# Tuning a minibinder against the strand edge of a STAS domain

A binder that docks along a β-strand has a twofold chemical problem. Its backbone must line up to exchange hydrogen bonds, while its side chains must suit neighbors that range from greasy to charged. Here the target is a STAS domain-containing protein from Jatrophihabitans, and the binder has 81 residues.

Target: MAASAPHEHRPAEAVPFVGVEVATLSADHLRASLRVTGTVLPSSAPMLTSVLRTHLASGRRYLRVDLAAASVTDPEVIQTLVAARRSVSALGGMLVFDNAGPRVVDAIRRATLYVRADQLTSAS

Starting binder: MSRELLSERLRDGDYYQDFVVYQRGDRAYLLITFSRRPDSDNEDQRHILLEYPASGSVDELIEAAKRHALRRFREFVREQR

The binder's fourth strand pairs with the target between Phe17 and Thr24, with a target helix and loops alongside. Each variant is compared with the parent sequence, meaning the best design so far. All structures and binding effects here are computed predictions, not measurements.

## 1. Ala64Ser

Ala64, in the binder's helix, rests against the target's Ala14. Ala64Ser is likely a wash. Serine keeps that contact and hydrogen bonds to the Ala14 backbone, but the binder's Glu51 loses bonds to the target's Val18 and Ser43, which may cancel the gain.

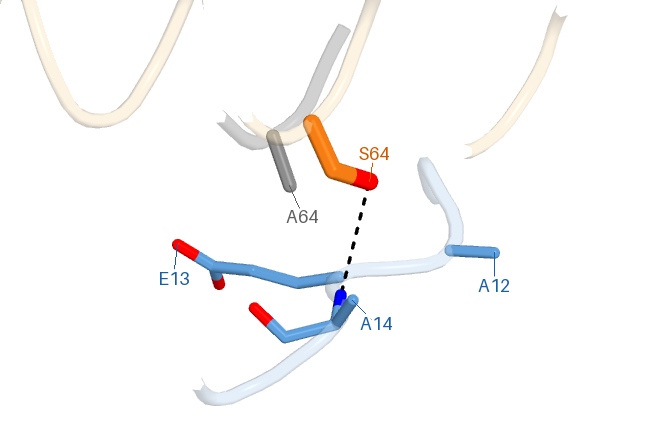
Ala64Ser near target Ala12, Glu13 and Ala14, with the old side chain gray, the new one orange and target residues blue. Each close-up shows one of several predicted models, with close polar atoms joined by dashes; only those that persist from model to model count as bonds in the text.

## 2. Leu50Ile

Leu50, on the pairing strand, packs against the target's Pro16. According to the structural model, Leu50Ile decreases binding. Isoleucine only grazes target residues 17 to 19, and the binder's Tyr52 and Pro53 also lose contacts. Leucine's shape probably reaches the proline better.

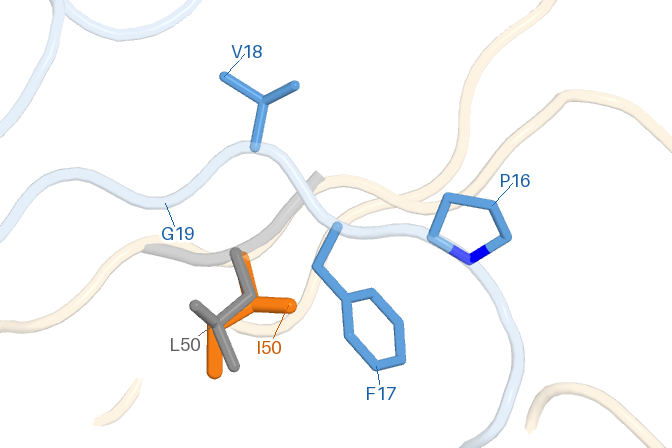
Leu50Ile beside target Pro16, Phe17, Val18 and Gly19.

## 3. Asp41Val + Ala64Met

The binder's loop residue Asp41 hydrogen bonds to target Ser58, while Ala64 touches target Ala14. The pair of swaps is predicted to weaken binding greatly. Valine gives up the hydrogen bond, and methionine spreads across target Glu13 and Ala14. Lost polarity or added bulk could be responsible.

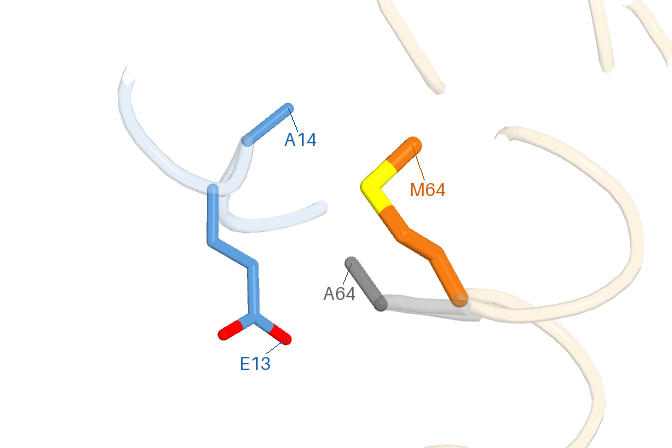
Ala64Met with target Glu13 and Ala14.

## 4. Glu43Phe

Glu43, in the same binder loop, lightly brushes target Thr24, Ala27 and Arg60. Glu43Phe likely makes little difference. The ring settles on Ala27, perhaps too small a surface to reward it.

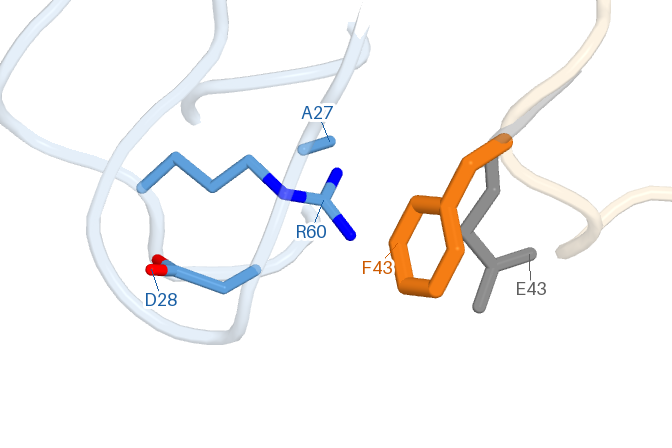
Glu43Phe near target Ala27, Asp28 and Arg60.

## 5. Glu43Asn + Glu51Ala + Arg67Phe

Binder Glu43 makes only glancing contacts, as does Arg67 in the helix, near target Glu13. On the strand, Glu51 pairs with the backbone of target Phe17 and Val18 and hydrogen bonds to Ser43. In the model, this combination leaves binding essentially unaffected.

Asparagine bonds to target Arg60 and touches Ala27, phenylalanine finds Pro11, and alanine retains only the Val18 backbone bond. Gains and losses may balance.

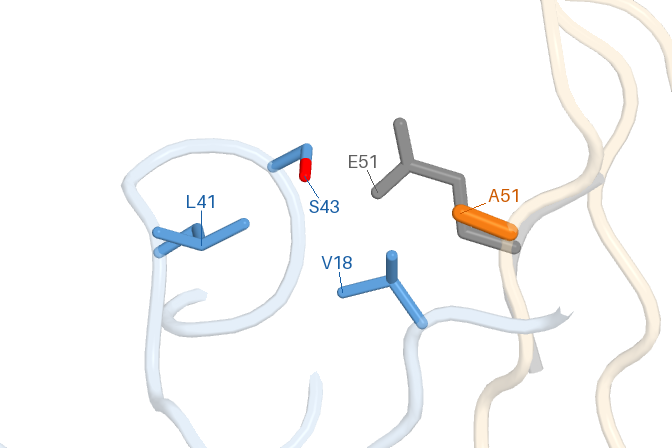
Glu51Ala with target Val18, Leu41 and Ser43.

## 6. His47Glu

The binder's His47 pairs with the backbone of target Val22 and lays its ring on Met47 and Val51 of the target helix. His47Glu sharply weakens predicted binding, and no reliable docking emerges. A carboxylate is probably costly to bury against these nonpolar side chains.

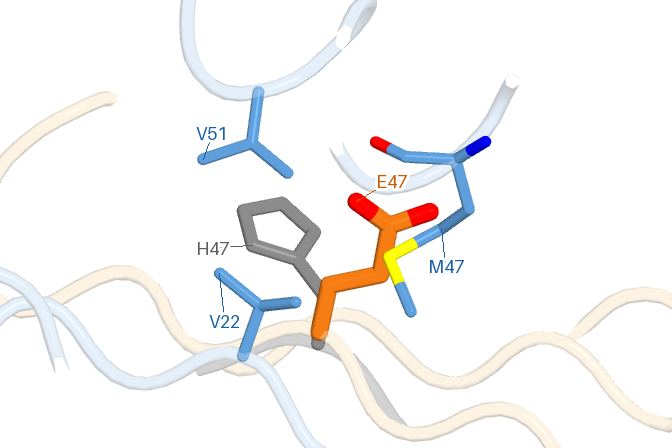
His47Glu, laid onto the earlier design's pose, with target Val22, Met47 and Val51.

## 7. Glu51Arg

Binder Glu51 bonds to target Phe17, Val18 and Ser43. Glu51Arg is likely a setback. Arginine pairs with and leans on Phe17, but loses the other bonds. Its long, positive side chain may fit this end of the strand poorly.

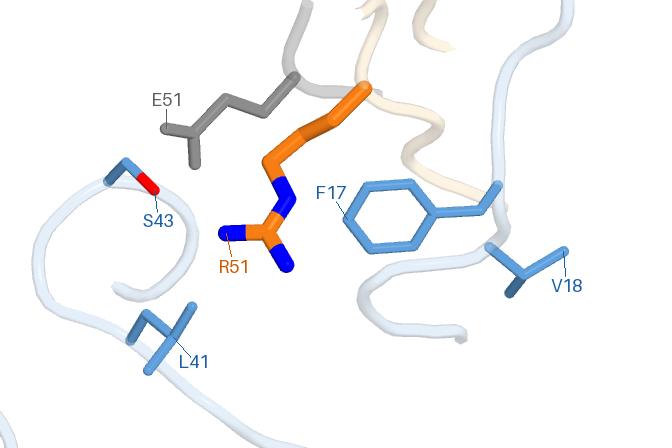
Glu51Arg with target Phe17, Val18, Leu41 and Ser43.

## 8. Ile48Val + Leu49Lys

On the binder's strand, Ile48 touches target Glu21, while Leu49 pairs with target Val20 and packs against Ser44 and Met47. According to the model, these swaps leave binding about the same.

Those contacts all survive. Lysine adds a bond to the target's Ser43 backbone, and binder Arg72 forms a salt bridge with Glu21. Lysine's hydrocarbon stem plausibly stands in for leucine.

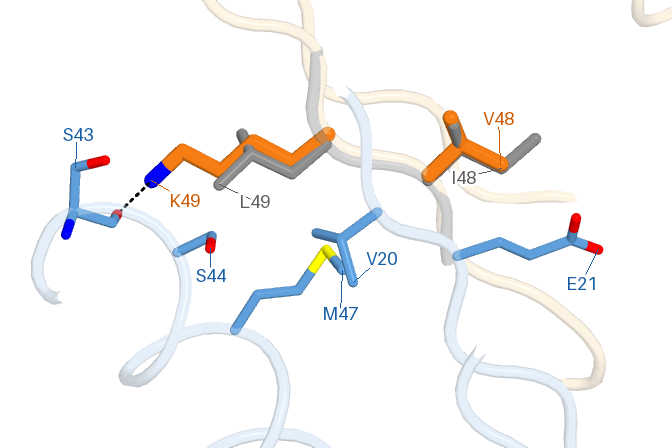
Ile48Val + Leu49Lys with target Val20, Glu21, Ser43, Ser44 and Met47.

## 9. Tyr52Val

Tyr52, late in the binder's strand, covers target Ala14, Val15 and Pro16. Tyr52Val leaves computed binding largely unchanged. Valine touches target Phe17 instead, and new contacts elsewhere, including a salt bridge from binder Glu43 to target Arg60, may make up for the missing ring.

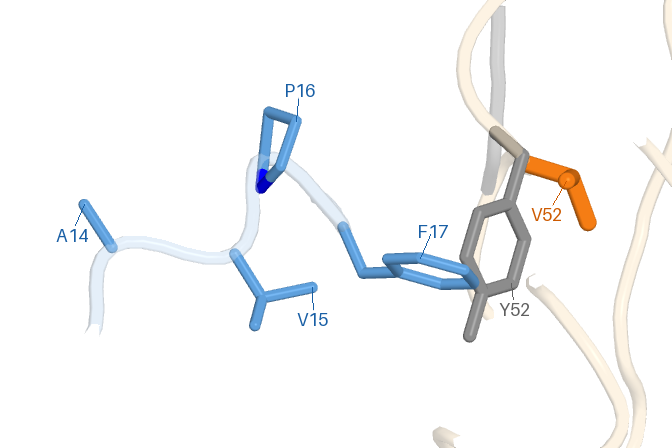
Tyr52Val with target Ala14, Val15, Pro16 and Phe17.

## 10. Asn42Asp + Leu50Ile

The binder's loop residue Asn42 grazes target Arg60, and Leu50 sits on target Pro16. Together, the swaps are likely neutral. Aspartate forms a salt bridge with Arg60 and touches target His55, while isoleucine moves to Phe17. Since Leu50Ile alone is unfavorable, the aspartate may be compensating.

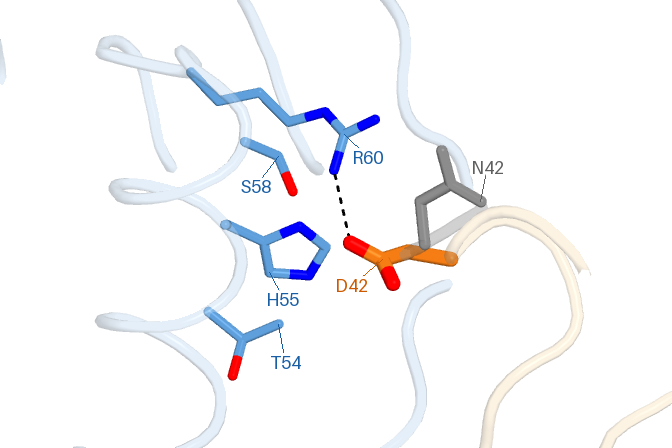
Asn42Asp with target Thr54, His55, Ser58 and Arg60.

## 11. Leu49Ile

Binder Leu49 combines backbone pairing to target Val20 with packing on Ser44 and Met47. The structural model has Leu49Ile decreasing binding severely, with no dependable placement on the target. Isoleucine branches right next to the backbone, unlike leucine or the tolerated lysine, so crowding is a plausible cause.

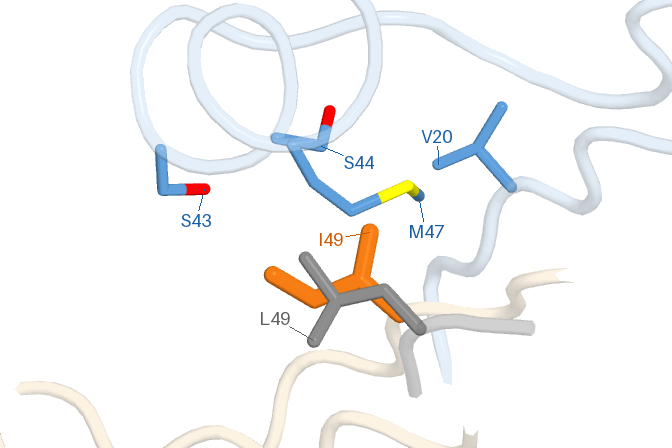
Leu49Ile with target Val20, Ser43, Ser44 and Met47.

## 12. Arg27Phe

Arg27, on the binder's third strand, just reaches target Phe17. Arg27Phe is expected to leave binding unchanged. The new ring finds no lasting contact, so the original sequence remains the parent.

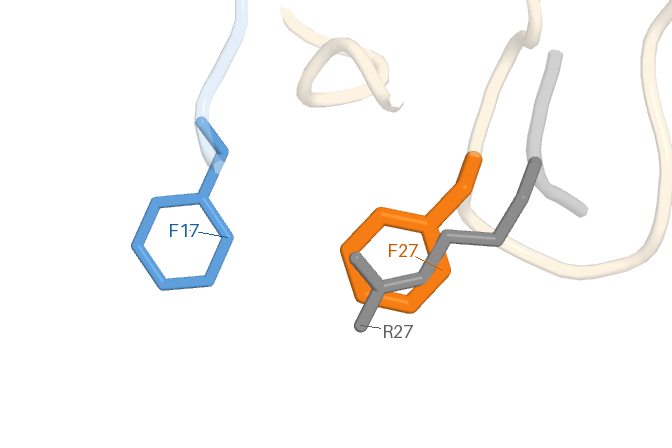
Arg27Phe near target Phe17.

## 13. Asp44Gly

Asp44 opens the binder's pairing strand and has no consistent contact with the target. Asp44Gly is likely an improvement, and it becomes the parent sequence.

Glycine pairs with the backbone of target Thr24, while binder Asn42 and Glu43 engage target Arg60 and Ser26. Some contacts at binder positions 49 and 51 lapse. Glycine can adopt backbone angles that other residues resist, which may let the loop settle closer.

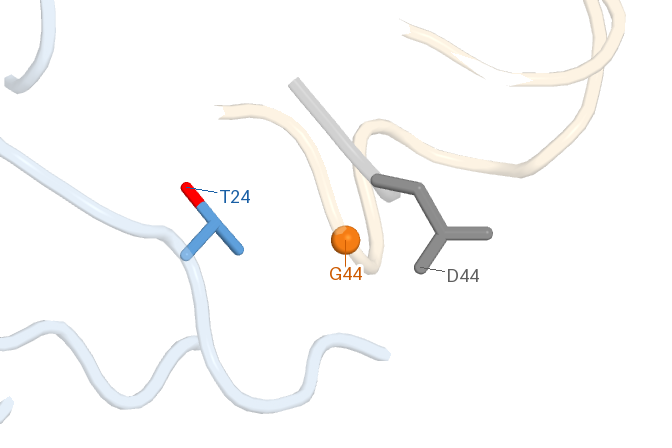
Asp44Gly beside target Thr24.

## 14. Gln45Glu + Glu51Val

In this parent, binder Gln45 and Glu51 pair with target Thr24 and Phe17, respectively. According to the model, the swaps have little effect on binding. Both backbone bonds persist, and valine adds packing on Phe17, without a net gain. Neither swap is kept.

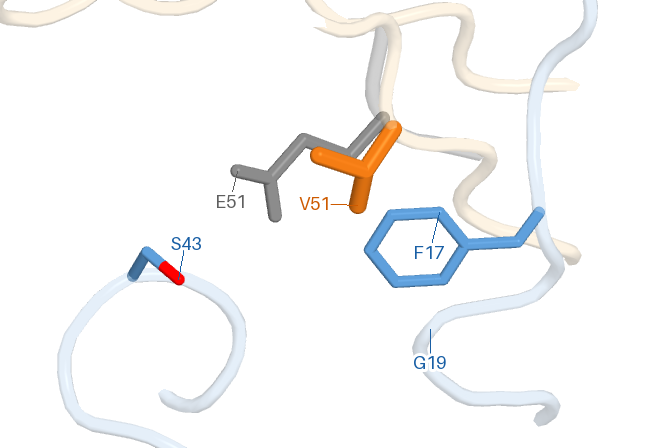
Glu51Val with target Phe17, Gly19 and Ser43.

## 15. Asn42Pro + Ala65Ile

Binder Asn42 now touches target His55 and hydrogen bonds to Ser58 and Arg60, whereas Ala65, in the helix, has no regular partner. The pair strengthens predicted binding, and both swaps join the parent sequence.

Proline keeps only the His55 contact, and isoleucine skims target Ala14. Binder Asp41 lets go of Arg60, while Glu51 regains its pairing with target Val18. Proline may stiffen the loop usefully, but neither swap is tested alone.

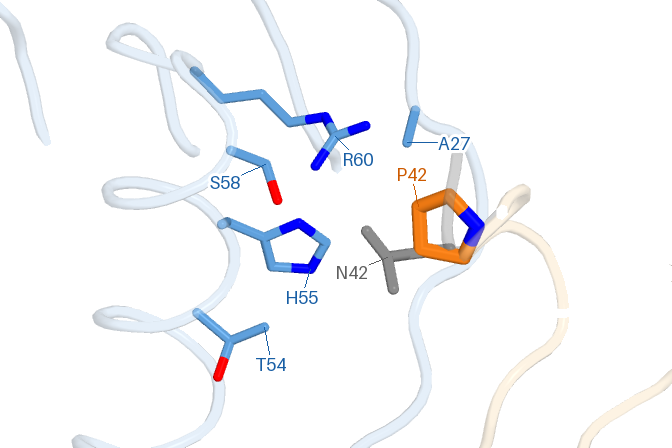
Asn42Pro with target Ala27, Thr54, His55, Ser58 and Arg60.

## 16. Glu51Arg + Tyr52Asp

Binder Glu51 pairs with target Phe17 and Val18, and Tyr52 lies over target residues 14 to 16. This variant is likely a major setback. Arginine loses the Val18 backbone bond, aspartate finds no stable partner, and the binder shifts position. Arginine is already unfavorable alone, and placing a charge by a nonpolar loop probably compounds the damage.

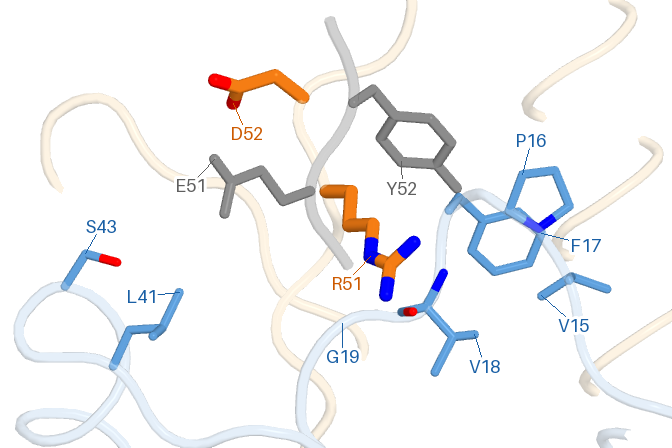
Glu51Arg + Tyr52Asp with target residues 15 to 19, Leu41 and Ser43.

## 17. Glu51Asp

Besides its backbone pairing, binder Glu51 packs against target Val18. In the structural model, Glu51Asp decreases binding. Aspartate keeps the Val18 backbone bond but loses the packing and the bond to Phe17. The shorter side chain may hold its charge too close to these nonpolar residues.

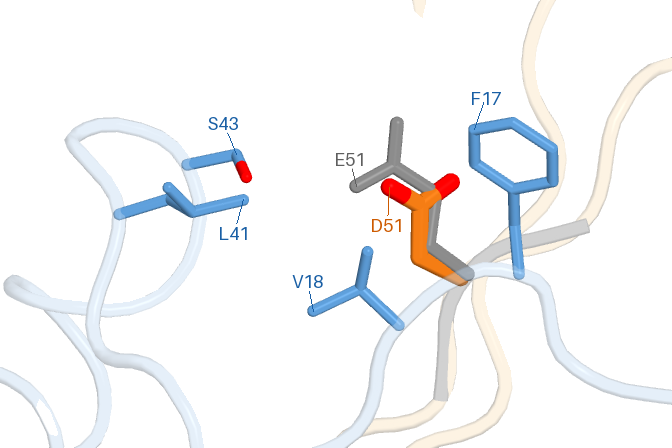
Glu51Asp with target Phe17, Val18, Leu41 and Ser43.

## 18. Glu51Val + Asp59Glu + His68Asp

Binder Glu51 again faces target Phe17 and Val18. In the binder's helix, Asp59 makes no steady contact, while His68 touches target Glu13 and Pro16 and bonds to the Ala14 backbone. The trio is predicted to strengthen binding, and all three swaps are carried forward.

Valine both pairs with and packs on Phe17 and Val18. Binder Glu59 stays clear of the target, and Asp68 hardly reaches it. A nonpolar, strand-favoring valine is an appealing explanation, but it is not isolated here, and it brought no gain alongside Gln45Glu.

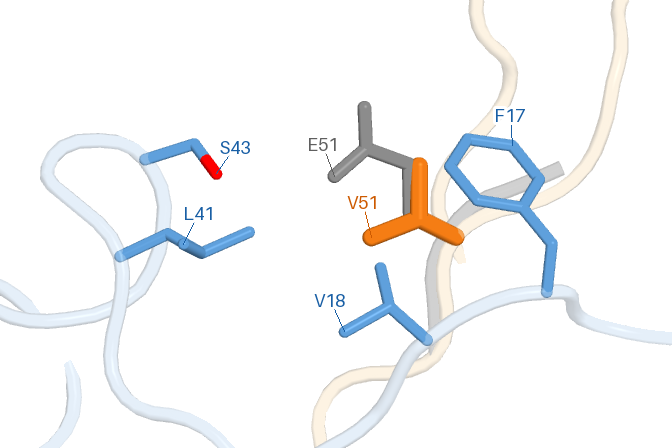
Glu51Val with target Phe17, Val18, Leu41 and Ser43.

## 19. Pro42Ala + Glu43Ile + Arg46Glu

Binder Pro42 rests on target His55 and Arg60, Glu43 touches Ser26 and bonds to the Ala27 backbone, and Arg46 forms a salt bridge with target Glu21. These swaps drastically weaken computed binding, leaving no credible docked structure. Glutamate could repel Glu21, and the loop may loosen without proline, though the effects cannot be separated.

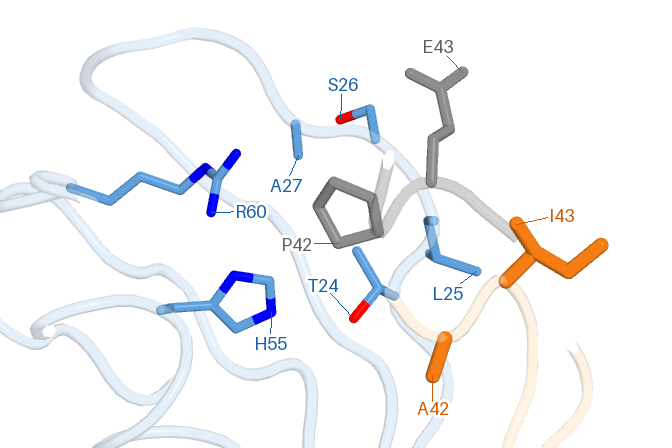
Pro42Ala + Glu43Ile, laid onto the earlier design's pose, with target residues 24 to 27, His55 and Arg60.

## What this target wants

The best design is variant 18, which carries Asn42Pro + Asp44Gly + Glu51Val + Asp59Glu + Ala65Ile + His68Asp. It is predicted to bind far better than the start, with a confidently modelled interface.

Final binder: MSRELLSERLRDGDYYQDFVVYQRGDRAYLLITFSRRPDSDPEGQRHILLVYPASGSVEELIEAIKRDALRRFREFVREQR

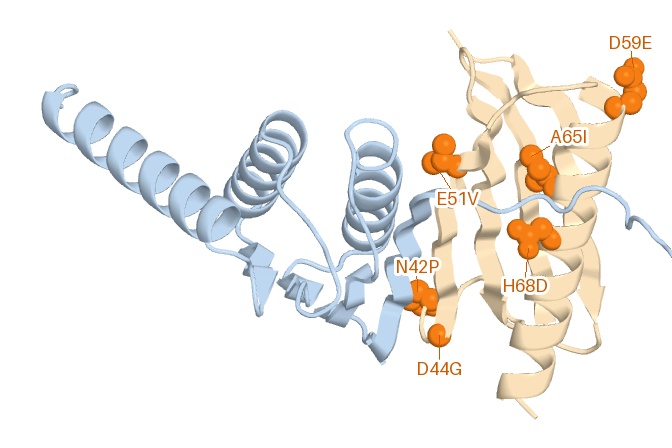
The final complex, with the target pale blue, the binder pale orange and side chains that differ from the start as orange spheres.

The predictions favor a binder strand that pairs with the target from Thr24 to Phe17, using the backbone of positions 44, 45, 47, 49 and 51. Glycine at binder position 44 is the only swap that helps on its own, and proline at 42 fits against target His55 and Arg60.

Along the strand, they favor histidine at 47 and leucine at 49 against the target helix, leucine at 50 on target Pro16, and arginine at 46 opposite target Glu21. Valine suits position 51 beside target Phe17 and Val18, and either tyrosine or valine serves at 52.

The swaps to avoid, on these predictions, are glutamate at 47, isoleucine at 49 or on its own at 50, and arginine or aspartate at 51. Aspartate at 52, glutamate at 46, valine at 41 and methionine at 64 are suspect too, though each appears only alongside other swaps.